# Substitutions in a minibinder against a DUF1428 family protein

The binder covered a largely helical surface of a DUF1428 family protein from Bacillaceae, where tyrosine, methionine and leucine side chains lay between lysines and acidic residues. Every structure described here, and every gain or loss in binding, was computed rather than measured.

Target sequence: MYTVLCFFRVKKKNVEQFVKMTRKSGDILESHGTISHHVYFSNMLTGRQGSMGVLNLMEVDEDEELLMAQSVFNSEDHYYEVMKSVKSNDMIHYLDEYLKDLVEMTRVVTSSFTTKHPQ

Starting binder, 91 residues: NNPTPEEIRQKKEDMKVFKDLNELVDRVFDALDASPSLANQAEARRILEEFKRKVAEYASKASKTVLGIAAVMVRRMEQAIADAAEEDARQ

Predicted structure:
């Protein structure tokens, strides 16, 4: 399993539109082989039981919400195959450009994780 | 790969067209997602007709790529209305 997590700081006025656009992009990814795509609203961002909360790592302004998108793939190779497949999709290009009007891309945090330890 | 000034202008116009059309698509699905009722079907059809009029208005400004996307959007909205009518008839 290979998963990609993206964290977005979205102005509250844009959250509804951002979620709609991101879910449409996720549907296209799933039609090209992505196992699952989900968008998450923030719930508890402060630390628990002595742990550090995510707000210590990411600055979120009062007029913003922190959202996370997760895309799951069979493997890293599967991820690259899906990304190659969607490059020809005109709809996803327009959706991605629209998303750039809703968020500041330099403040987007991306990460990837795998259940298979690299050899 | 440096786009020409005309390519930049065309991309900006296409994005504006895409946003306008996409907002109408969202309104169609919002109406049908509320319920598949005859009233919501009628509202969705009204918005779909407005969508078609805007496509005609944009036909001289927008690229063939965006107009092709608009045709896909029309087919999706028509299918959604048909699905809502079938669901309503079963209730």
């Amino acid at each position: 399993m290979y998963t990609v997590l993206c964290f977005f700081r979205v102005k509250k006025k844009n959250v509804e539109q951002f979620v709609k656009m991101t879910r449409k992009s996720g549907d296209i990814l799933e039609s090209h082989g992505t196992i699952s795509h989900h968008v998450y609203f923030s719930n508890m961002l402060t630390g628990r039981q002595g742990s550090m909360g995510v707000l210590n790592l990411m600055e979120v302004d009062e007029d913003e919400e922190l959202l996370m998108a997760q895309s799951v793939f069979n493997s890293e190779d599967h991820y690259y195959e899906v990304m190659k497949s969607v490059k020809s999709n005109d709809m996803i290009h327009y959706l991605d450009e629209y998303l750039k009007d809703l968020v500041e891309m330099t403040r987007v945090v991306t990460s990837s994780f795998t259940t298979k330890h690299p050899q | 790969n440096n786009p020409t000034p005309e390519e930049i202008r065309q991309k900006k116009e296409d994005m504006k067209v895409f946003k306008d059309l996409n907002e109408l698509v969202d309104r169609v699905f919002d109406a049908l997602d509320a319920s598949p009722s005859l009233a919501n079907q009628a509202e969705a059809r009204r918005i779909l007709e407005e969508f078609k009029r805007k496509v005609a208005e944009y036909a001289s400004k927008a690229s063939k790529t965006v107009l092709g996307i608009a045709a896909v959007m029309v087919r999706r909205m028509e299918q959604a209305i048909a699905d809502a009518a079938e669901e309503d008839a079963r209730q």

Binder helices 1 and 3 met around target Met91 and Tyr94, and helix 1 also formed salt bridges with target Lys20, Lys24 and Asp101. Each mutant was made from the incumbent, the best binder up to that point.

## Helix 3 and the surface around target Tyr94

The substitutions p.Thr65Arg/p.Val66Phe/p.Ile69Ala were predicted to make the design bind better, and this mutant became the incumbent. Binder Thr65 had touched only target Asp90, whereas arginine also reached Tyr94 and hydrogen-bonded to His93. Binder Phe66 added a backbone hydrogen bond to target Tyr94, while the smaller Ala69 lost target Met91. Fuller enclosure of the tyrosine may have helped, but no substitution was isolated.

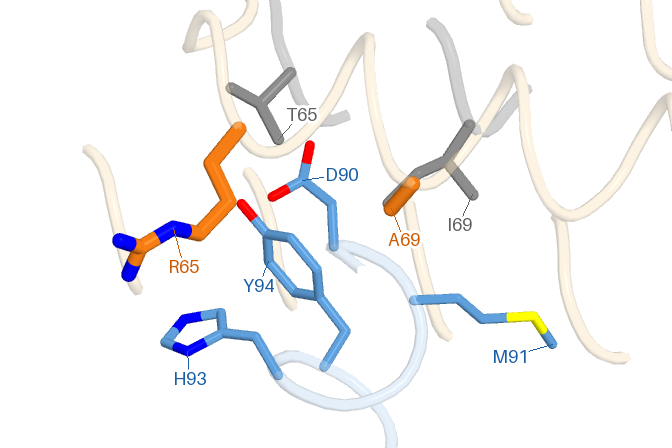
Substitutions p.Thr65Arg/p.Ile69Ala (old side chains gray, new orange) beside target Asp90, Met91, His93 and Tyr94 (blue). Each close-up shows one of several predicted models, with close polar atoms joined by dashes; the description keeps to bonds found in a majority of the models.

Where p.Arg65Ser was made, predicted affinity slipped. Serine lost target His93 and only grazed Asp90 and Tyr94, suggesting that arginine's reach mattered.

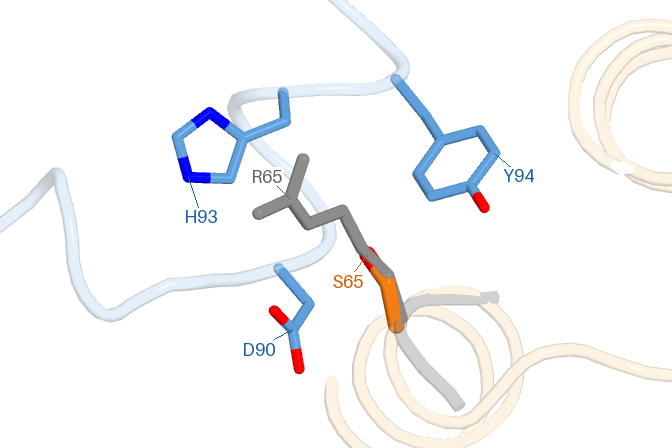
Substitution p.Arg65Ser beside target Asp90, His93 and Tyr94.

Bearing p.Arg65Tyr/p.Gly68Gln/p.Arg76Lys, the binder was expected to bind far less strongly. In the incumbent, Arg65 had hydrogen-bonded to target His93, Gly68 had brushed target Asp90, and Arg76 had paired with target Asp27. The mutant could not be placed reliably, so contacts offered no explanation.

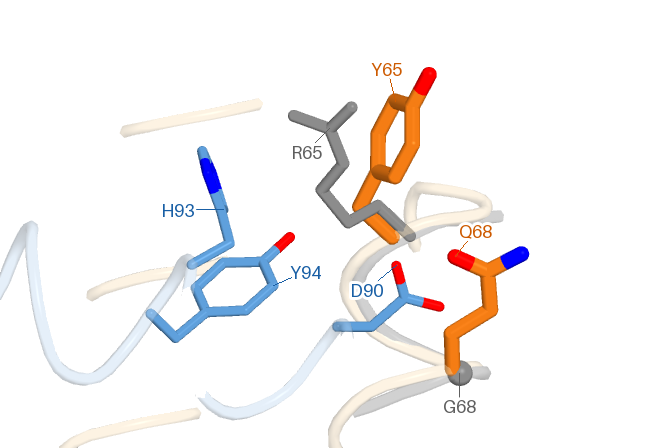
Substitutions p.Arg65Tyr/p.Gly68Gln overlaid on the incumbent's pose, with target Asp90, His93 and Tyr94.

When p.Asp14Glu/p.Arg65Lys was introduced, modelled binding declined. Binder Glu14 kept the hydrogen bond to target Tyr94, while Lys65 traded the bond to target His93 for a salt bridge with Asp90. Binder Phe18 also lost target Leu95. Either substitution could have been responsible.

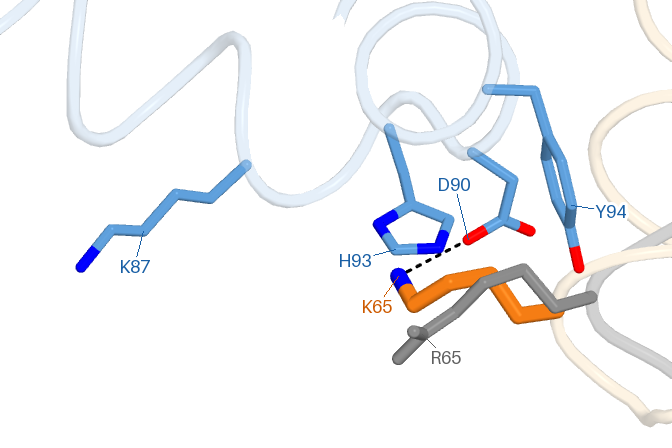
Substitution p.Arg65Lys beside target Lys87, Asp90, His93 and Tyr94.

## The flanks at target Ile28 and Glu97

The pair p.Lys11Leu/p.Val72Phe made the design a better predicted binder and was carried forward. Binder Leu11 gave up lysine's salt bridge with target Glu97 but rested against both Glu97 and Tyr94. Binder Phe72 kept target Met91 and reached Ile28 in place of Asn89. Added nonpolar burial plausibly outweighed the lost charge pairing, although the two contributions were not separated.

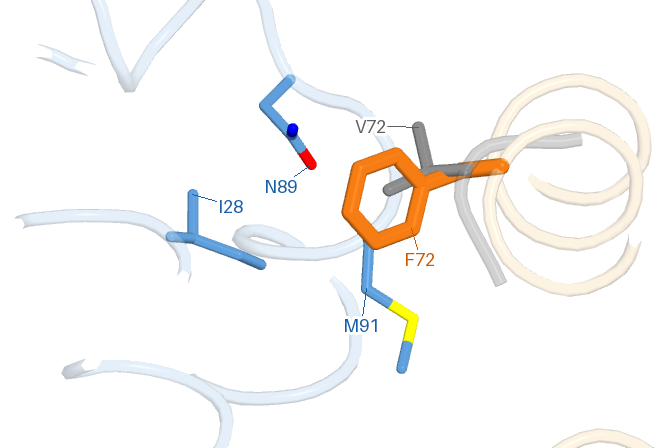
Substitution p.Val72Phe beside target Ile28, Asn89 and Met91.

With p.Met15Tyr, computed affinity fell. The new tyrosine hydrogen-bonded to target Asp101 but lost methionine's contact with Tyr94. A polar bond that competes with water may have been poor compensation for central packing.

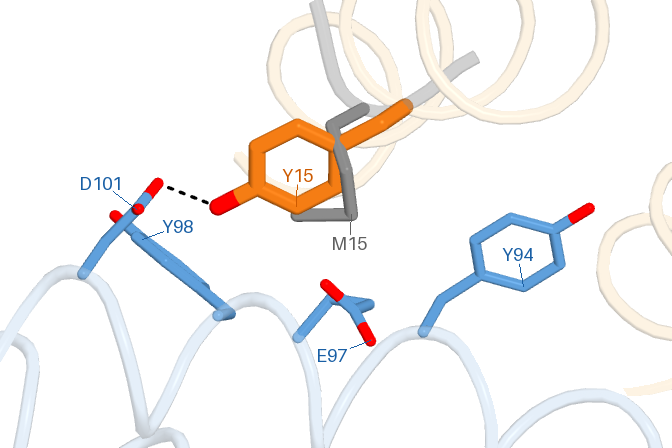
Substitution p.Met15Tyr beside target Tyr94, Glu97, Tyr98 and Asp101.

## The edge around target Lys24 and Asp27

Carrying p.Val25Glu, the binder was predicted to bind far more strongly, and it became the incumbent. Valine had made no persistent target contact, whereas glutamate lay against target Lys24 and formed a salt bridge with it. Binder Asp26 and Asp30 also regained contacts with target Lys20, consistent with an acidic stretch complementing both lysines.

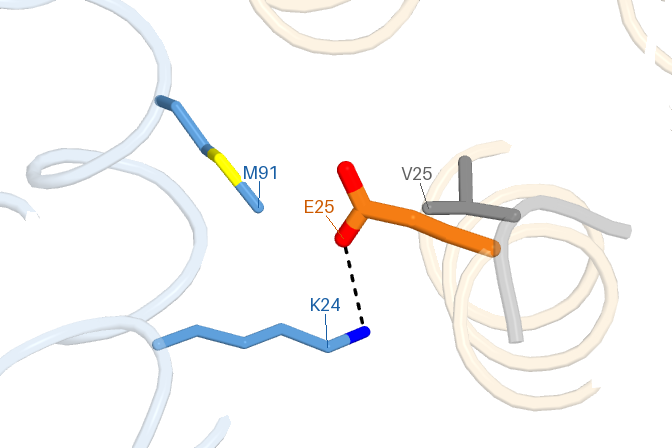
Substitution p.Val25Glu beside target Lys24 and Met91.

When p.Arg65Lys/p.Arg76Tyr entered this incumbent, modelled binding declined sharply. Binder Lys65 again exchanged the hydrogen bond to target His93 for a salt bridge with Asp90. Binder Tyr76 hydrogen-bonded to target Asp27 but lost arginine's salt bridge there and its contact with Lys24. Both changes may have contributed.

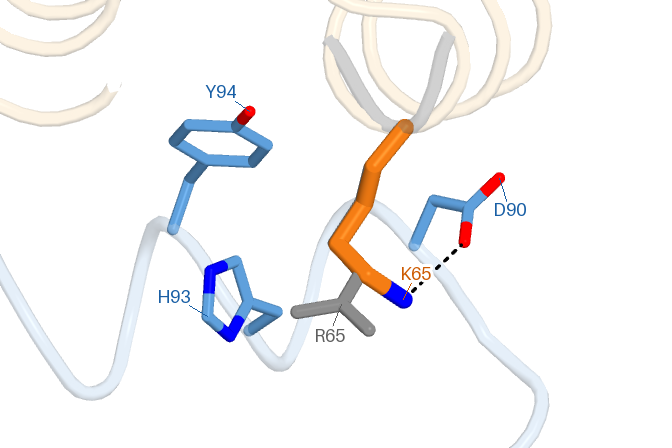
Substitution p.Arg65Lys beside target Asp90, His93 and Tyr94.

The combination p.Gly68Tyr/p.Phe72His/p.Arg76Glu made predicted binding much worse. Binder Tyr68 met target Asp90, but His72 held only target Met91, losing Ile28 and Asn89, both touched by the incumbent's phenylalanine. Binder Glu76 made no lasting contact, possibly because target Asp27 repelled it.

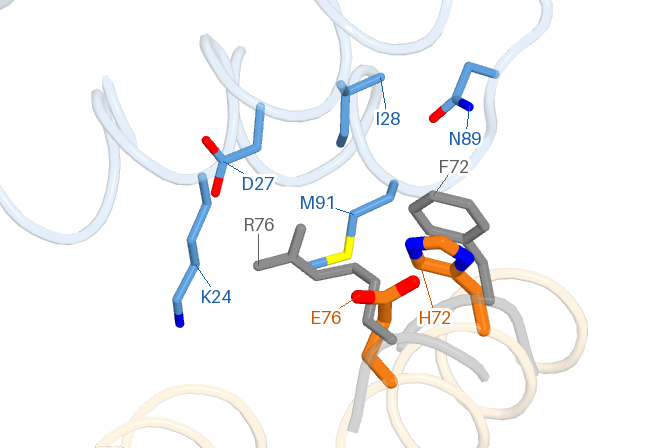
Substitutions p.Phe72His/p.Arg76Glu beside target Lys24, Asp27, Ile28, Asn89 and Met91.

Where p.Lys19Gln/p.Phe72Tyr/p.Arg76His was made, computed affinity dropped steeply. The mutant lacked the positive side chains that had paired with target Asp101 and Asp27, but no dependable binding geometry emerged, leaving the cause unresolved.

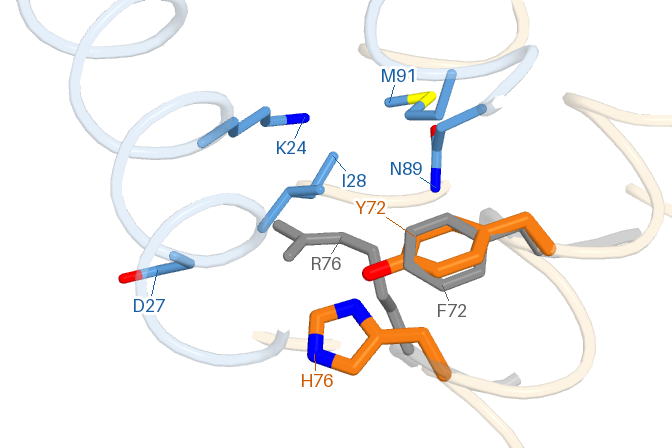
Substitutions p.Phe72Tyr/p.Arg76His beside target Lys24, Asp27, Ile28, Asn89 and Met91.

## The nonpolar patch around target Met91 and Leu95

Bearing p.Phe18Met, the binder was expected to bind much less strongly. Phenylalanine had rested on target Tyr94 and Leu95; methionine kept Tyr94 but exchanged Leu95 for Met91. A flexible chain apparently could not stand in for the broad, rigid ring.

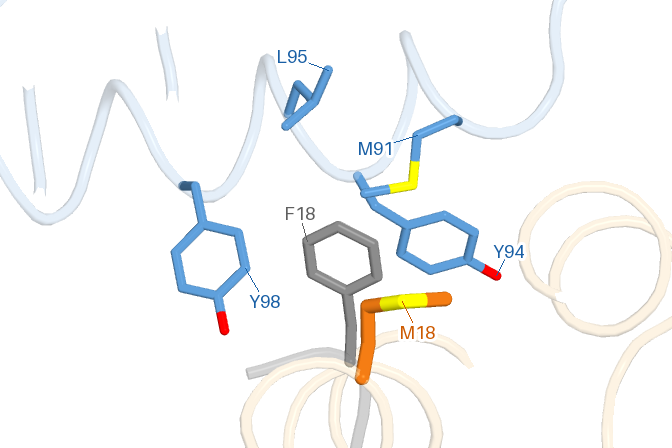
Substitution p.Phe18Met beside target Met91, Tyr94, Leu95 and Tyr98.

On introduction of p.Ala69Val/p.Phe72Asn, modelled binding deteriorated greatly. Binder Val69 had the same partners as alanine, whereas Asn72 lost target Ile28, Asn89 and Met91. Loss of the ring seemed the likelier cause, although crowding by valine was not excluded.

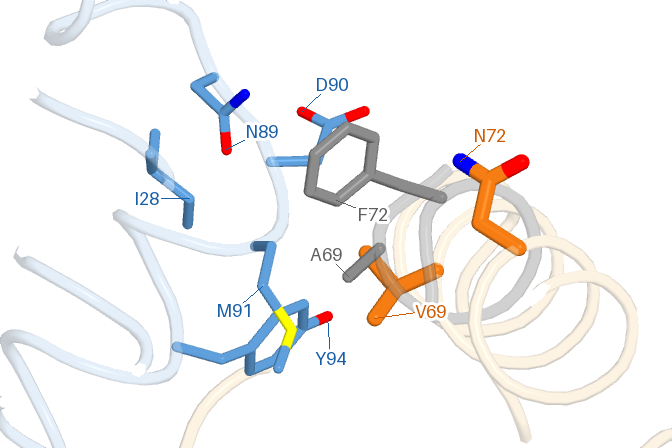
Substitutions p.Ala69Val/p.Phe72Asn beside target Ile28, Asn89, Asp90, Met91 and Tyr94.

Together, p.Phe18Met/p.Gly68Lys/p.Phe72Gln made the design a far worse predicted binder. Binder Lys68 touched target Asp90 and binder Gln72 hydrogen-bonded to target Asn89, but the phenylalanines' contacts with target Ile28, Met91 and Leu95 disappeared. Since p.Phe18Met had been costly alone, the effect of the other substitutions remained uncertain.

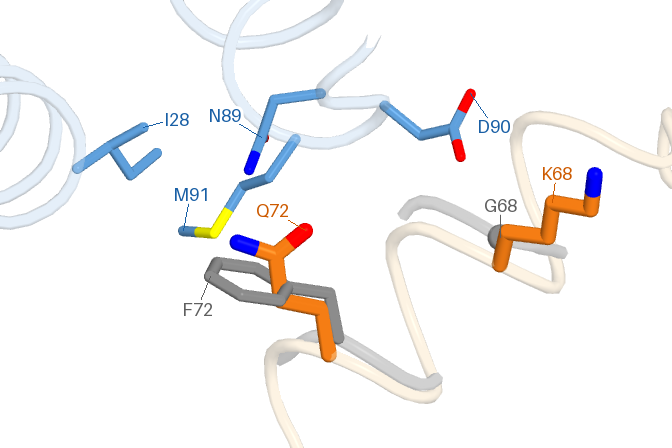
Substitutions p.Gly68Lys/p.Phe72Gln beside target Ile28, Asn89, Asp90 and Met91.

## The charges at target Lys24 and Asp90

Where p.Glu25Lys was made, predicted affinity fell sharply. The mutant had no trustworthy pose, but the reversal replaced a salt-bridge partner of target Lys24 with a like charge, making repulsion a reasonable inference.

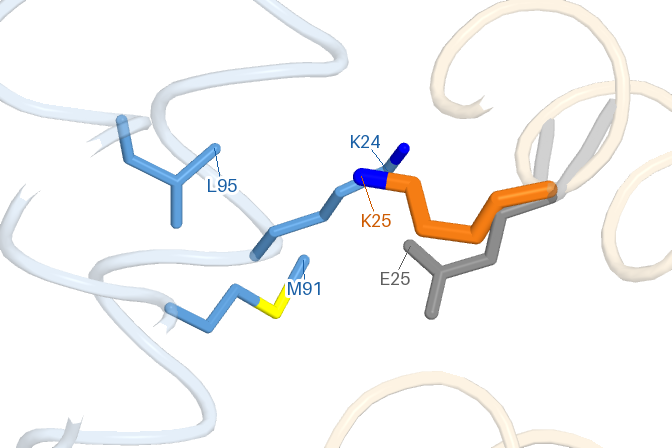
Substitution p.Glu25Lys overlaid on the incumbent's pose, with target Lys24, Met91 and Leu95.

With p.Glu25Ala/p.Arg65Glu, the binder was computed to bind far more weakly. Alanine could not pair with target Lys24, and glutamate would have brought negative charge near target Asp90. Both explanations were tentative because the binder's placement was uncertain.

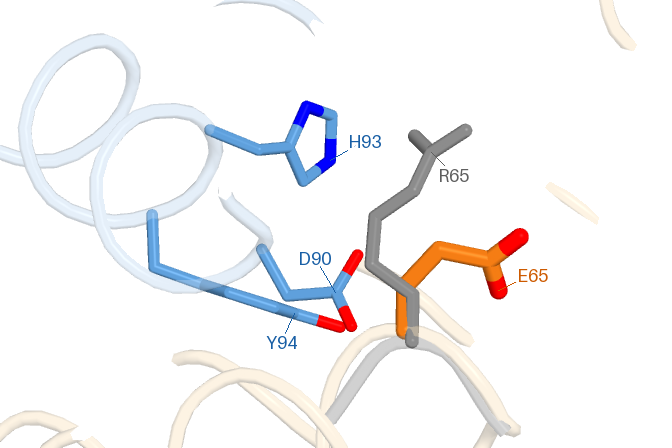
Substitution p.Arg65Glu overlaid on the incumbent's pose, with target Asp90, His93 and Tyr94.

## Packing near target Tyr98 and Ile28

When p.Met15Tyr/p.Phe72Tyr was introduced, predicted binding declined steeply. Binder Tyr15 again gained target Asp101 at the expense of Tyr94, while binder Tyr72 kept target Ile28 and Met91 but lost Asn89. Helix 1 also shed contacts with target Lys20 and Lys24. The added hydroxyl at position 72 was not tested alone.

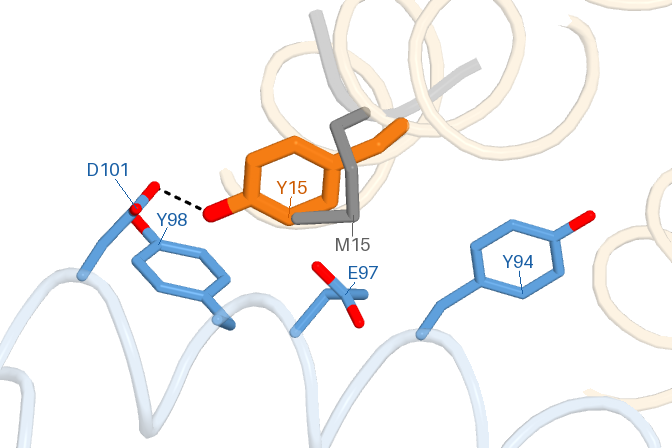
Substitution p.Met15Tyr beside target Tyr94, Glu97, Tyr98 and Asp101.

The substitution p.Phe18Leu made modelled binding far worse. Leucine touched target Met91, Tyr94 and Tyr98 but, like methionine, missed Leu95, and binder Lys19 lost its salt bridge with target Asp101. Shape, beyond hydrophobicity alone, appeared to matter here.

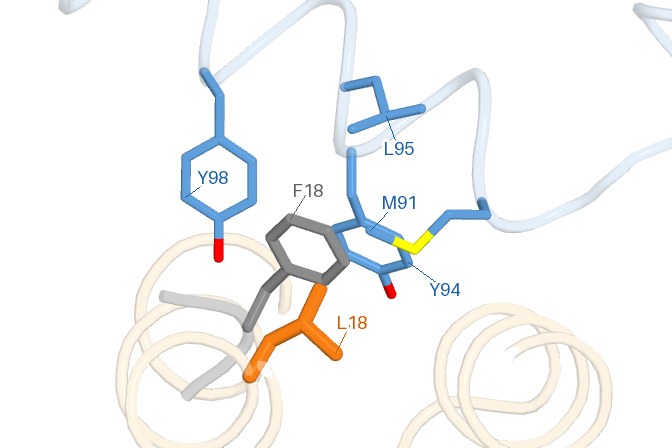
Substitution p.Phe18Leu beside target Met91, Tyr94, Leu95 and Tyr98.

Where p.Leu11Val/p.Lys19Tyr/p.Phe72His was made, expected affinity dropped greatly. The binder's shorter Val11 lost target Tyr94, and its Tyr19 replaced the salt bridge to target Asp101 with a hydrogen bond. Binder His72 still met target Ile28 and Met91, though with a more polar ring. No single cause could be assigned.

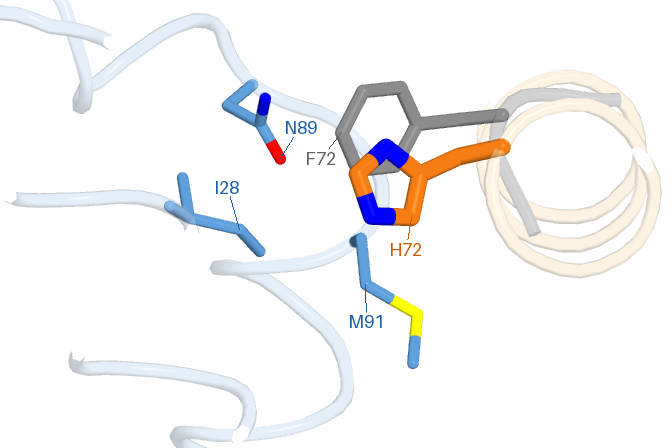
Substitution p.Phe72His beside target Ile28, Asn89 and Met91.

## The whole interface

The best design carried p.Lys11Leu/p.Val25Glu/p.Thr65Arg/p.Val66Phe/p.Ile69Ala/p.Val72Phe. It was predicted to bind far better than the starting binder, and its interface was modelled with confidence.

Final sequence: NNPTPEEIRQLKEDMKVFKDLNELEDRVFDALDASPSLANQAEARRILEEFKRKVAEYASKASKRFLGAAAFMVRRMEQAIADAAEEDARQ

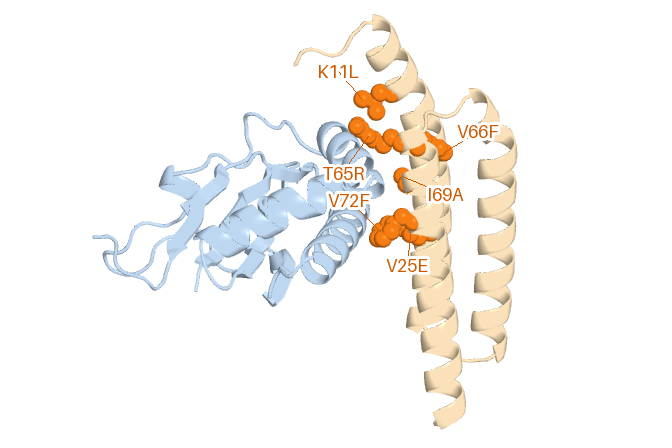
The final complex, with the target pale blue, the binder pale orange and substituted side chains as orange spheres.

The predictions favored a binder that surrounded target Tyr94, with Leu11, Met15, Phe18, Phe66 and Ala69 supplying nonpolar packing and Asp14 and Ser63 supplying hydrogen bonds. They preferred phenylalanine at binder position 18, against target Leu95, and at position 72, against target Ile28 and Met91. Around this core they favored acidic Glu25 opposite target Lys24, long Arg65 reaching target His93, and basic Lys19 and Arg76 opposite target Asp101 and Asp27, respectively.

Single substitutions supported the choices at binder positions 15, 18, 25 and 65; the others rested on combined substitutions or contacts alone. The predictions argued against tyrosine at 15, methionine or leucine at 18, positive charge at 25, a short side chain at 65 and, less directly, polar replacements at 72.